# Side-chain swaps in a minibinder against the toxin HigB-1

A methionine projects from a helix of the bacterial toxin HigB-1, offering a flexible, nonpolar surface beside an exposed strand edge. This helix and strand form the site for an 87-residue minibinder. Every complex described here is a computed model, and every outcome is a prediction drawn from such models, not a measurement.

Target sequence: MGCLRPPAMRKLQQLHAAATLAFLRAPPGNRLEALRGNRLGQYSIRINDQWRLCFRFDAGNASDVKIVDYH

Starting binder: MVAEHLLDLAFRLLLALSPEADVSFKLYERGGEAVVDVIAVDRADVARRFYPRARRAGARAGLEVTSRRARKDGRPAVVLTIERRPQ

A model of the two together, with the target as the first chain:
Amino acid sequence: MGCLRPPAMRKLQQLHAAATLAFLRAPPGNRLEALRGNRLGQYSIRINDQWRLCFRFDAGNASDVKIVDYH
Amino acid sequence: MVAEHLLDLAFRLLLALSPEADVSFKLYERGGEAVVDVIAVDRADVARRFYPRARRAGARAGLEVTSRRARKDGRPAVVLTIERRPQ
């Protein structure tokens, strides 16, 4: 998946650098969402039209970080 | 950058282990420097099959990769920790 790696790396770098969730709302293309149901307490940001990063976020640290198919 | 190298190695491990495993990351800092844990649940084989390759790839990029057994949500896990190699 050559086309996934560059945008995924860019979003992982943004997630790593974020001090708060508010930092992830800019740029707006991230489309930050609070997830529901069995993923309550998790968030996602967009990698591309097919993939998102899902994660928990607390005190500047990201945990349970996964790449999820969301199209 | 060192953070980019860490995230690249972690991403390659995720692709190699997924979709066959419950694999996730933890992204944090130690002493102001980036650290990544790659956590593979119910994959005891990771220490034998994947860790030696990850350690070699890390060393080529100036990174230290270590392996430990752990538990996540009551399930056995193997954790590969990726961080900058001390100079």

The binder's first helix lies against that methionine, M9, and its neighbours, while the binder's first strand makes backbone hydrogen bonds with target A62, D64 and V65. Binder D8, D22 and K72 form salt bridges with target R5, K66 and D64, respectively. Each trial applies one or more swaps to the baseline, the best binder so far.

## Trial 1: F11L

Binder F11, on the first helix, rests against target L4, R5, A8, M9, L12 and I67. With leucine here the design ranks higher and becomes the baseline. L11 reaches only target R5, A8 and M9, but binder L7 now meets target H16 and binder L15 meets target R5. The smaller side chain may let the helix settle better along its length.

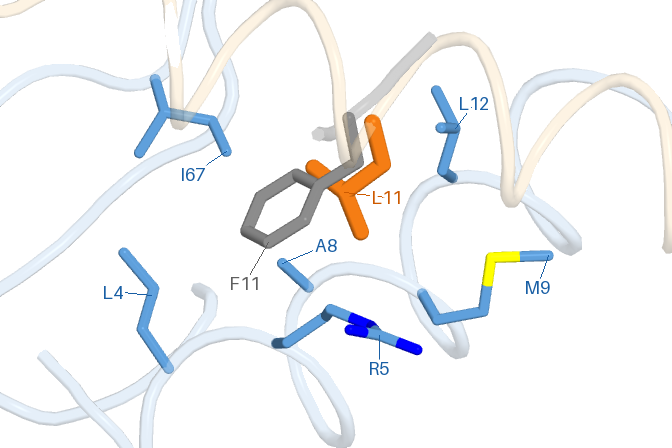
F11L is shown with the old side chain in gray, the new one in orange and target L4, R5, A8, M9, L12 and I67 in blue. Each close-up shows one of several predicted models, with close polar atoms joined by dashes; the text counts only contacts that most of the models share.

## Trial 2: V23K

Lysine replaces binder V23, a first-strand residue that only grazes target V65 and K66. The design ranks far lower and is set aside. No reliable bound arrangement emerges, so contacts cannot explain the loss. Possibly the nonpolar, strand-favoring valine supports the binder's own fold.

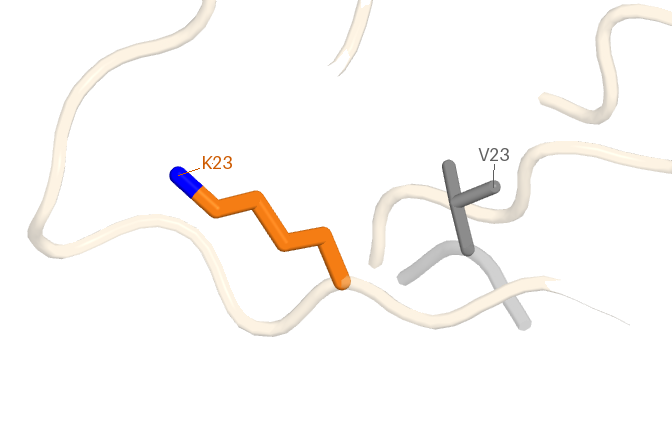
V23K is shown with no target residue close enough to be drawn.

## Trial 3: Y28F

This swap removes the hydroxyl from binder Y28, which brushes target N61 from the first strand. The ranking is essentially unchanged, and tyrosine stays. Phenylalanine makes the same faint contact, suggesting that the hydroxyl contributes little.

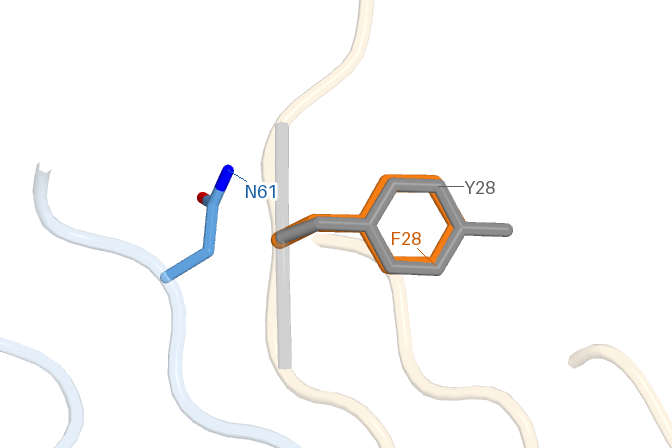
Y28F is shown beside target N61.

## Trial 4: L11P

Proline takes the place of binder L11, which lies against target R5, A8 and M9. The modelled interaction gets much weaker, so leucine remains. The variant cannot be placed on the target with confidence. Proline lacks the backbone NH needed for helical hydrogen bonding and probably distorts the first helix.

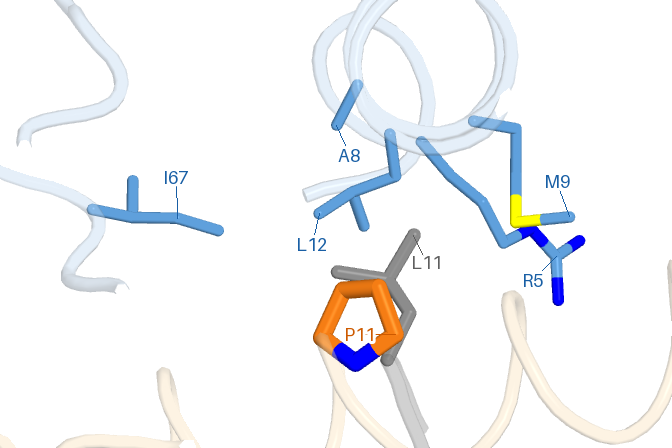
L11P is shown with target R5, A8, M9, L12 and I67.

## Trial 5: V23D

Binder V23, in marginal contact with target V65 and K66, becomes aspartate. The design ranks lower and is not kept. D23 only skims target K66, forming no salt bridge, and target L12 trades binder L7 for L11. Since both charges fare worse than valine, this position probably needs nonpolar character.

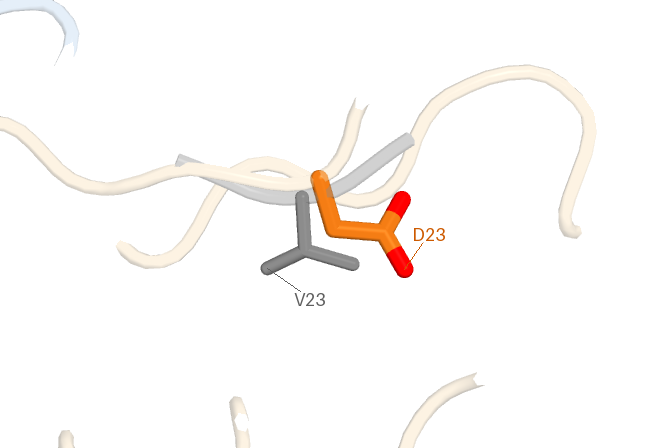
V23D appears without target residues, none being near enough to draw.

## Trial 6: L11V

Valine shortens binder L11, the helical residue facing target R5, A8 and M9. This variant ranks far lower, leaving the baseline in place. V11 retains only target R5, while binder L7, L15 and L27 lose target H16, R5 and L15, respectively. Valine branches next to the backbone, and its short reach and poorer fit to a helix may loosen the wider interface.

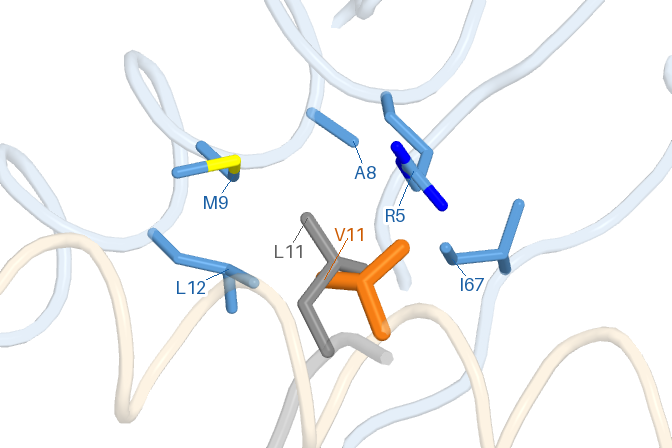
L11V is drawn among target R5, A8, M9, L12 and I67.

## Trial 7: S24T

Binder S24 sits against target D64 and K66 on the paired strands, and threonine adds a methyl group to it. The modelled interaction holds about steady, and serine is retained. T24 also touches target V65, while target L12 shifts from binder L7 to L11. There appears to be room for either small, neutral side chain.

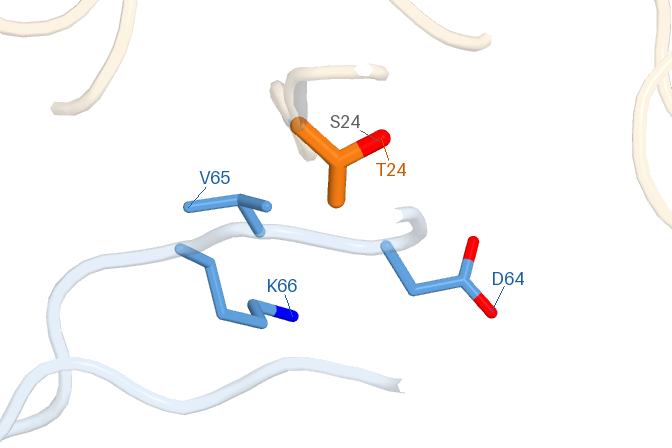
S24T is shown with target D64, V65 and K66.

## Trial 8: R12K/F25N/K26I/K72R

Binder R12 lies near the like-charged target R5, and binder K72, on the third strand, pairs with target D64. On the binder's first strand, F25 contacts target L12 and V65, and K26 contacts target S63. Swapping all four makes the modelled interaction much weaker, and none is kept.

K12, I26 and R72 preserve the earlier contacts, and binder L15 gains target I67. N25 keeps the backbone hydrogen bonds to target D64 and V65 but loses the nonpolar packing. That loss is the likeliest cause, although the trial does not isolate it.

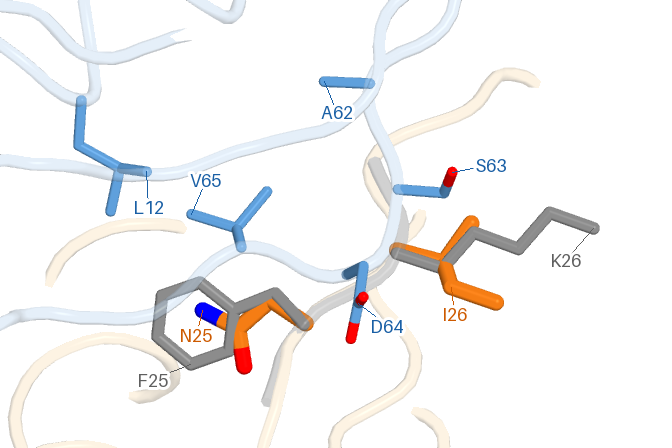
F25N and K26I are shown with target L12, A62, S63, D64 and V65.

## Trial 9: L7I/L11M/V23G/S24V

In the binder's helix, L7 touches target M9, L12, Q13 and H16, and L11 touches target R5, A8 and M9. In its strand, V23 grazes target V65 and K66, and S24 meets target D64 and K66. The combined variant ranks far lower and is dropped. Its placement is too uncertain to assign contacts. Glycine may loosen the strand and isoleucine may fit the helix poorly, but no single swap can be blamed.

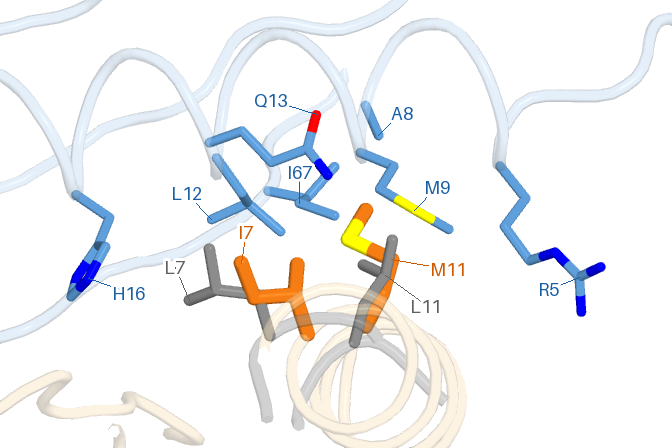
L11M and L7I are drawn with target R5, A8, M9, L12, Q13, H16 and I67.

## Trial 10: E4Y/L15Y/E29S/A34T

Binder L15 rests on target R5. The other three binder residues make only glancing contact: E4 with target M9 and Q13, E29 with target N61, and second-strand A34 with target H16. The design ranks about level with the baseline, which stands.

Y4 now lies against target M9 and Q13, Y15 adds target L4, and T34 hydrogen-bonds to target H16, while S29 remains marginal. These additions may be offset by the cost of removing water from polar groups.

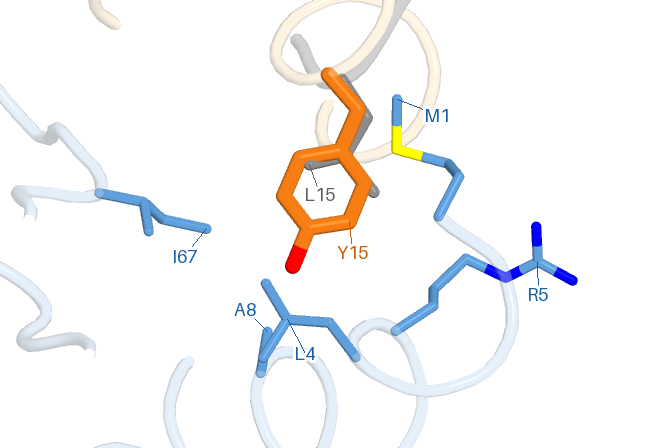
L15Y is shown with target M1, L4, R5, A8 and I67.

## Trial 11: S24E

Glutamate replaces binder S24, next to target D64 and K66. The modelled interaction becomes far weaker, and the swap is discarded. E24 still touches both residues but brings a negative charge close to D64. Repulsion is the likely cause, since neutral threonine is tolerated and produces the same shift of target L12 from binder L7 to L11 seen here.

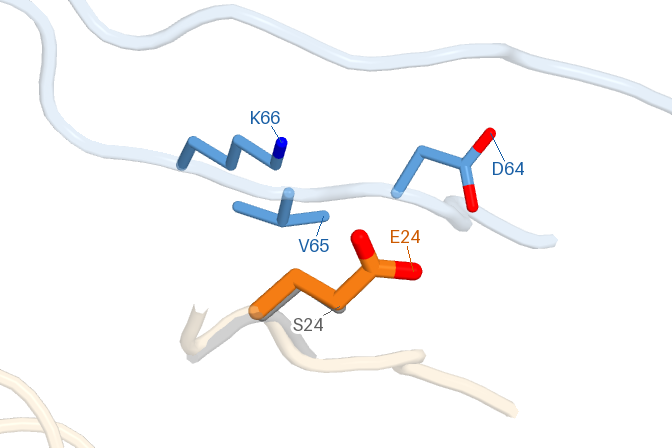
S24E is drawn beside target D64, V65 and K66.

## Trial 12: F25L

Leucine replaces binder F25, whose ring contacts target L12 and V65 and whose backbone bonds to target D64 and V65. The design ranks far higher and becomes the baseline. L25 has the same partners, so the contacts alone do not explain the gain. A smaller, more adaptable nonpolar side chain may fit between the target's helix and strand with less strain.

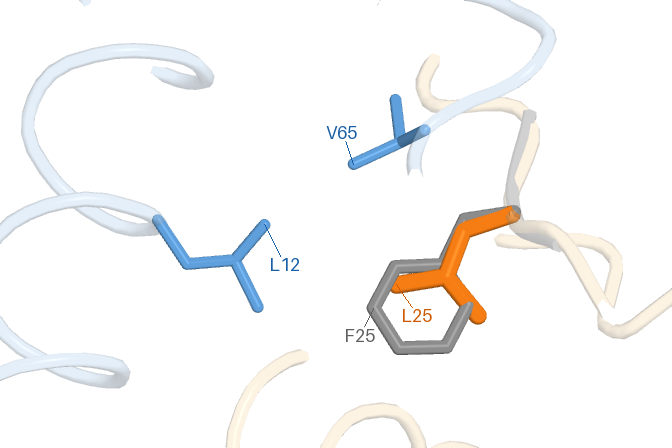
F25L is shown with target L12 and V65.

## Trial 13: R12W

Binder R12, on the first helix, touches target R5 despite their shared positive charge. With tryptophan in its place the ranking scarcely moves, and arginine stays. W12 only brushes R5, and binder L11 loses its contact with that residue. Relief of repulsion and loss of packing may cancel.

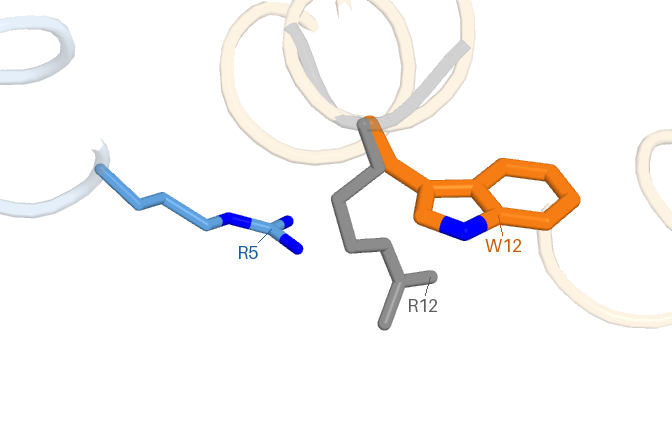
R12W is shown next to target R5.

## Trial 14: L27P

Proline replaces binder L27, which contacts target L15, H16 and A62 and makes a backbone hydrogen bond with A62. The modelled interaction gets weaker, so the baseline is unchanged. P27 touches only A62 and loses the hydrogen bond. Binder L25 also loses its packing against target V65, although binder S24 gains a hydrogen bond to target D64. Proline probably both interrupts strand pairing and falls short of the target helix.

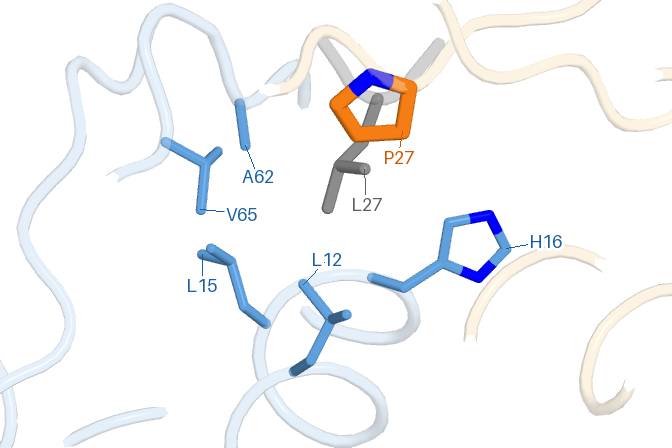
L27P is drawn with target L12, L15, H16, A62 and V65.

## Trial 15: L27F

The same binder leucine, against target L15, H16 and A62, now becomes phenylalanine. The variant ranks about the same and is not adopted. F27 preserves those contacts and the backbone bond, and also reaches target L12. This position seems to accept extra nonpolar bulk when strand pairing is intact.

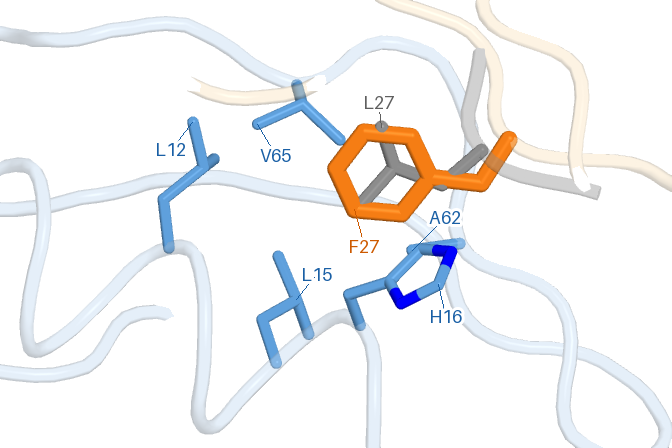
L27F is shown among target L12, L15, H16, A62 and V65.

## Trial 16: M1S/E4D/L6T/E29R

Binder M1 and L6 have no persistent contact with the target. Binder E4 skims target M9 and Q13, and E29, on the first strand, skims target N61. With these swaps the modelled interaction gets stronger, and all four enter the baseline.

D4 hydrogen-bonds to target Q13, and R29 lies against target H16, hydrogen-bonding to both its side chain and its backbone. Binder L27 gains target L12 and binder A34 gains target H16, while S1 and T6 make no steady contact. The new polar bonds plausibly secure this end of the site, but the gain belongs to the group.

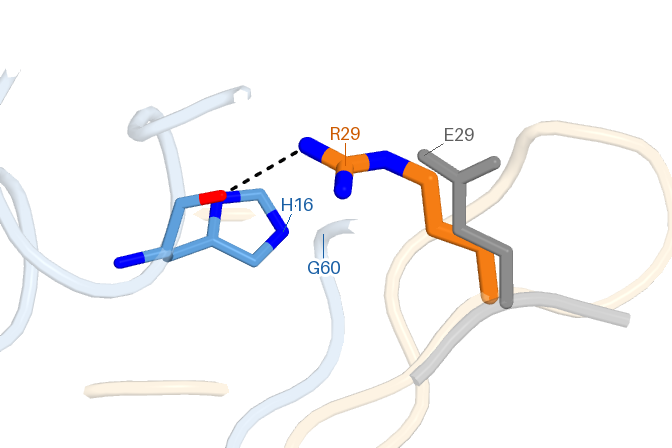
E29R is shown with target H16 and G60.

## Trial 17: T6L/L11F/R29D/A34P

Binder T6 has no steady partner, L11 contacts target R5, A8 and M9, and binder R29 and A34 both engage target H16. Together the swaps rank lower and are not carried forward.

D29 and P34 barely reach H16, and the hydrogen bonds to it disappear. F11 adds target L12 and I67, while binder L25 loses its packing on target L12 and V65. Binder L15 moves from target R5 to M1, and binder K26 gains target S63. Both the lost bonds and crowding by the ring may contribute, the latter in keeping with trial 1.

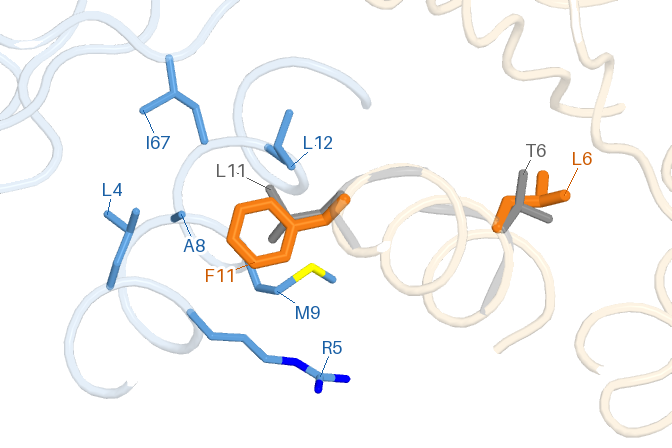
L11F and T6L are drawn with target L4, R5, A8, M9, L12 and I67.

## Trial 18: P19R

Arginine replaces binder P19, a loop residue without lasting target contact. The modelled interaction is about as strong as before, and proline is kept. R19 finds no steady partner either, probably because this position lies outside the interface.

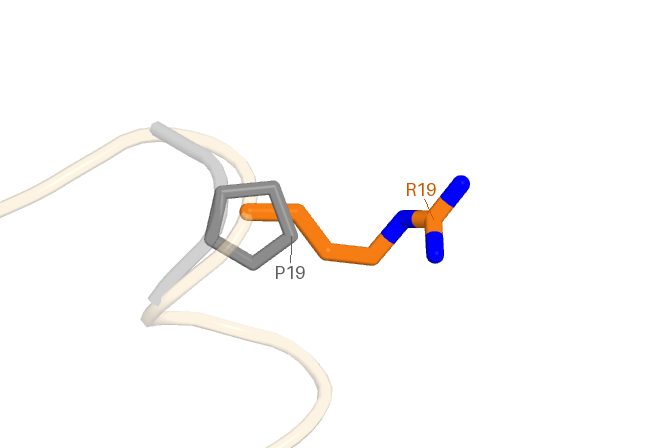
P19R is shown with no target residue near enough to include.

## Trial 19: K26M

Binder K26, lightly touching target A62 and S63 from the first strand, becomes methionine. The design ranks on a par with the baseline, which is retained. M26 rests more fully against S63, but neither that contact nor the lysine's charge appears to matter much.

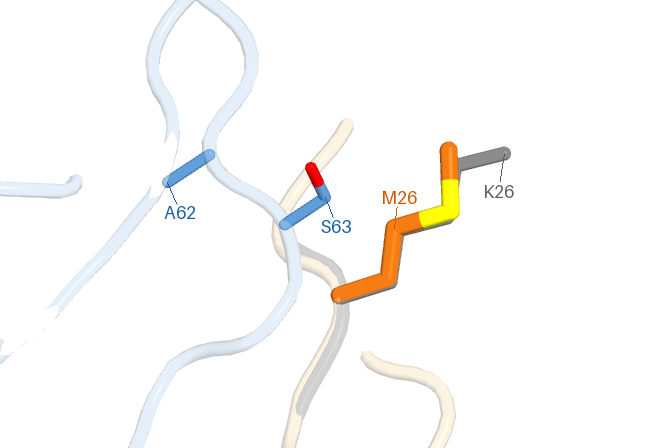
K26M is shown beside target A62 and S63.

## The final design and the preferences of the site

The best design is the baseline from trial 16, carrying M1S/E4D/L6T/F11L/F25L/E29R. It ranks far higher than the start, and its interface is predicted with confidence.

Final binder: SVADHTLDLALRLLLALSPEADVSLKLYRRGGEAVVDVIAVDRADVARRFYPRARRAGARAGLEVTSRRARKDGRPAVVLTIERRPQ

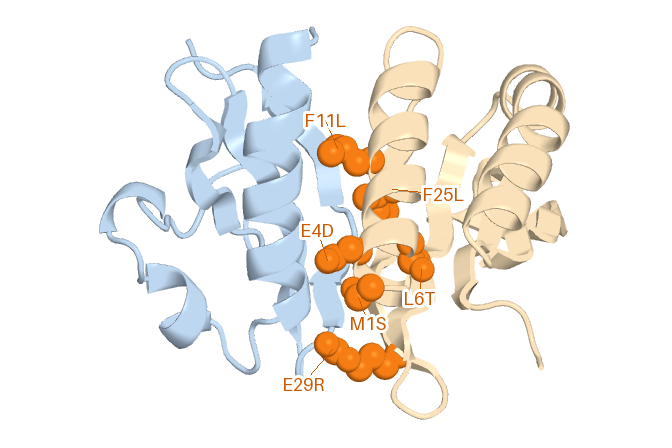
The whole final complex is shown with the target in pale blue, the binder in pale orange and the side chains that differ from the start as orange spheres.

The predictions favor a nonpolar core formed by binder positions 7, 11, 25 and 27, covering the target helix around M9 and L12, with backbone pairing to target A62, D64 and V65. Fit appears to matter more than size. Leucine outranks phenylalanine at binder positions 11 and 25, and far outranks valine at 11, whereas position 27 accepts either leucine or phenylalanine.

Around this core, the favored binder keeps salt bridges from D22 and K72 to target K66 and D64. It also directs D4 toward target Q13 and R29 toward target H16, although these two are supported only as part of a group. Binder positions 12, 19, 26 and 28 tolerate the single swaps tried. Elsewhere, the predictions favor valine at binder position 23 and serine or threonine at 24, and they argue against either charge at 23, a negative charge at 24 beside target D64, and proline at 11 or 27.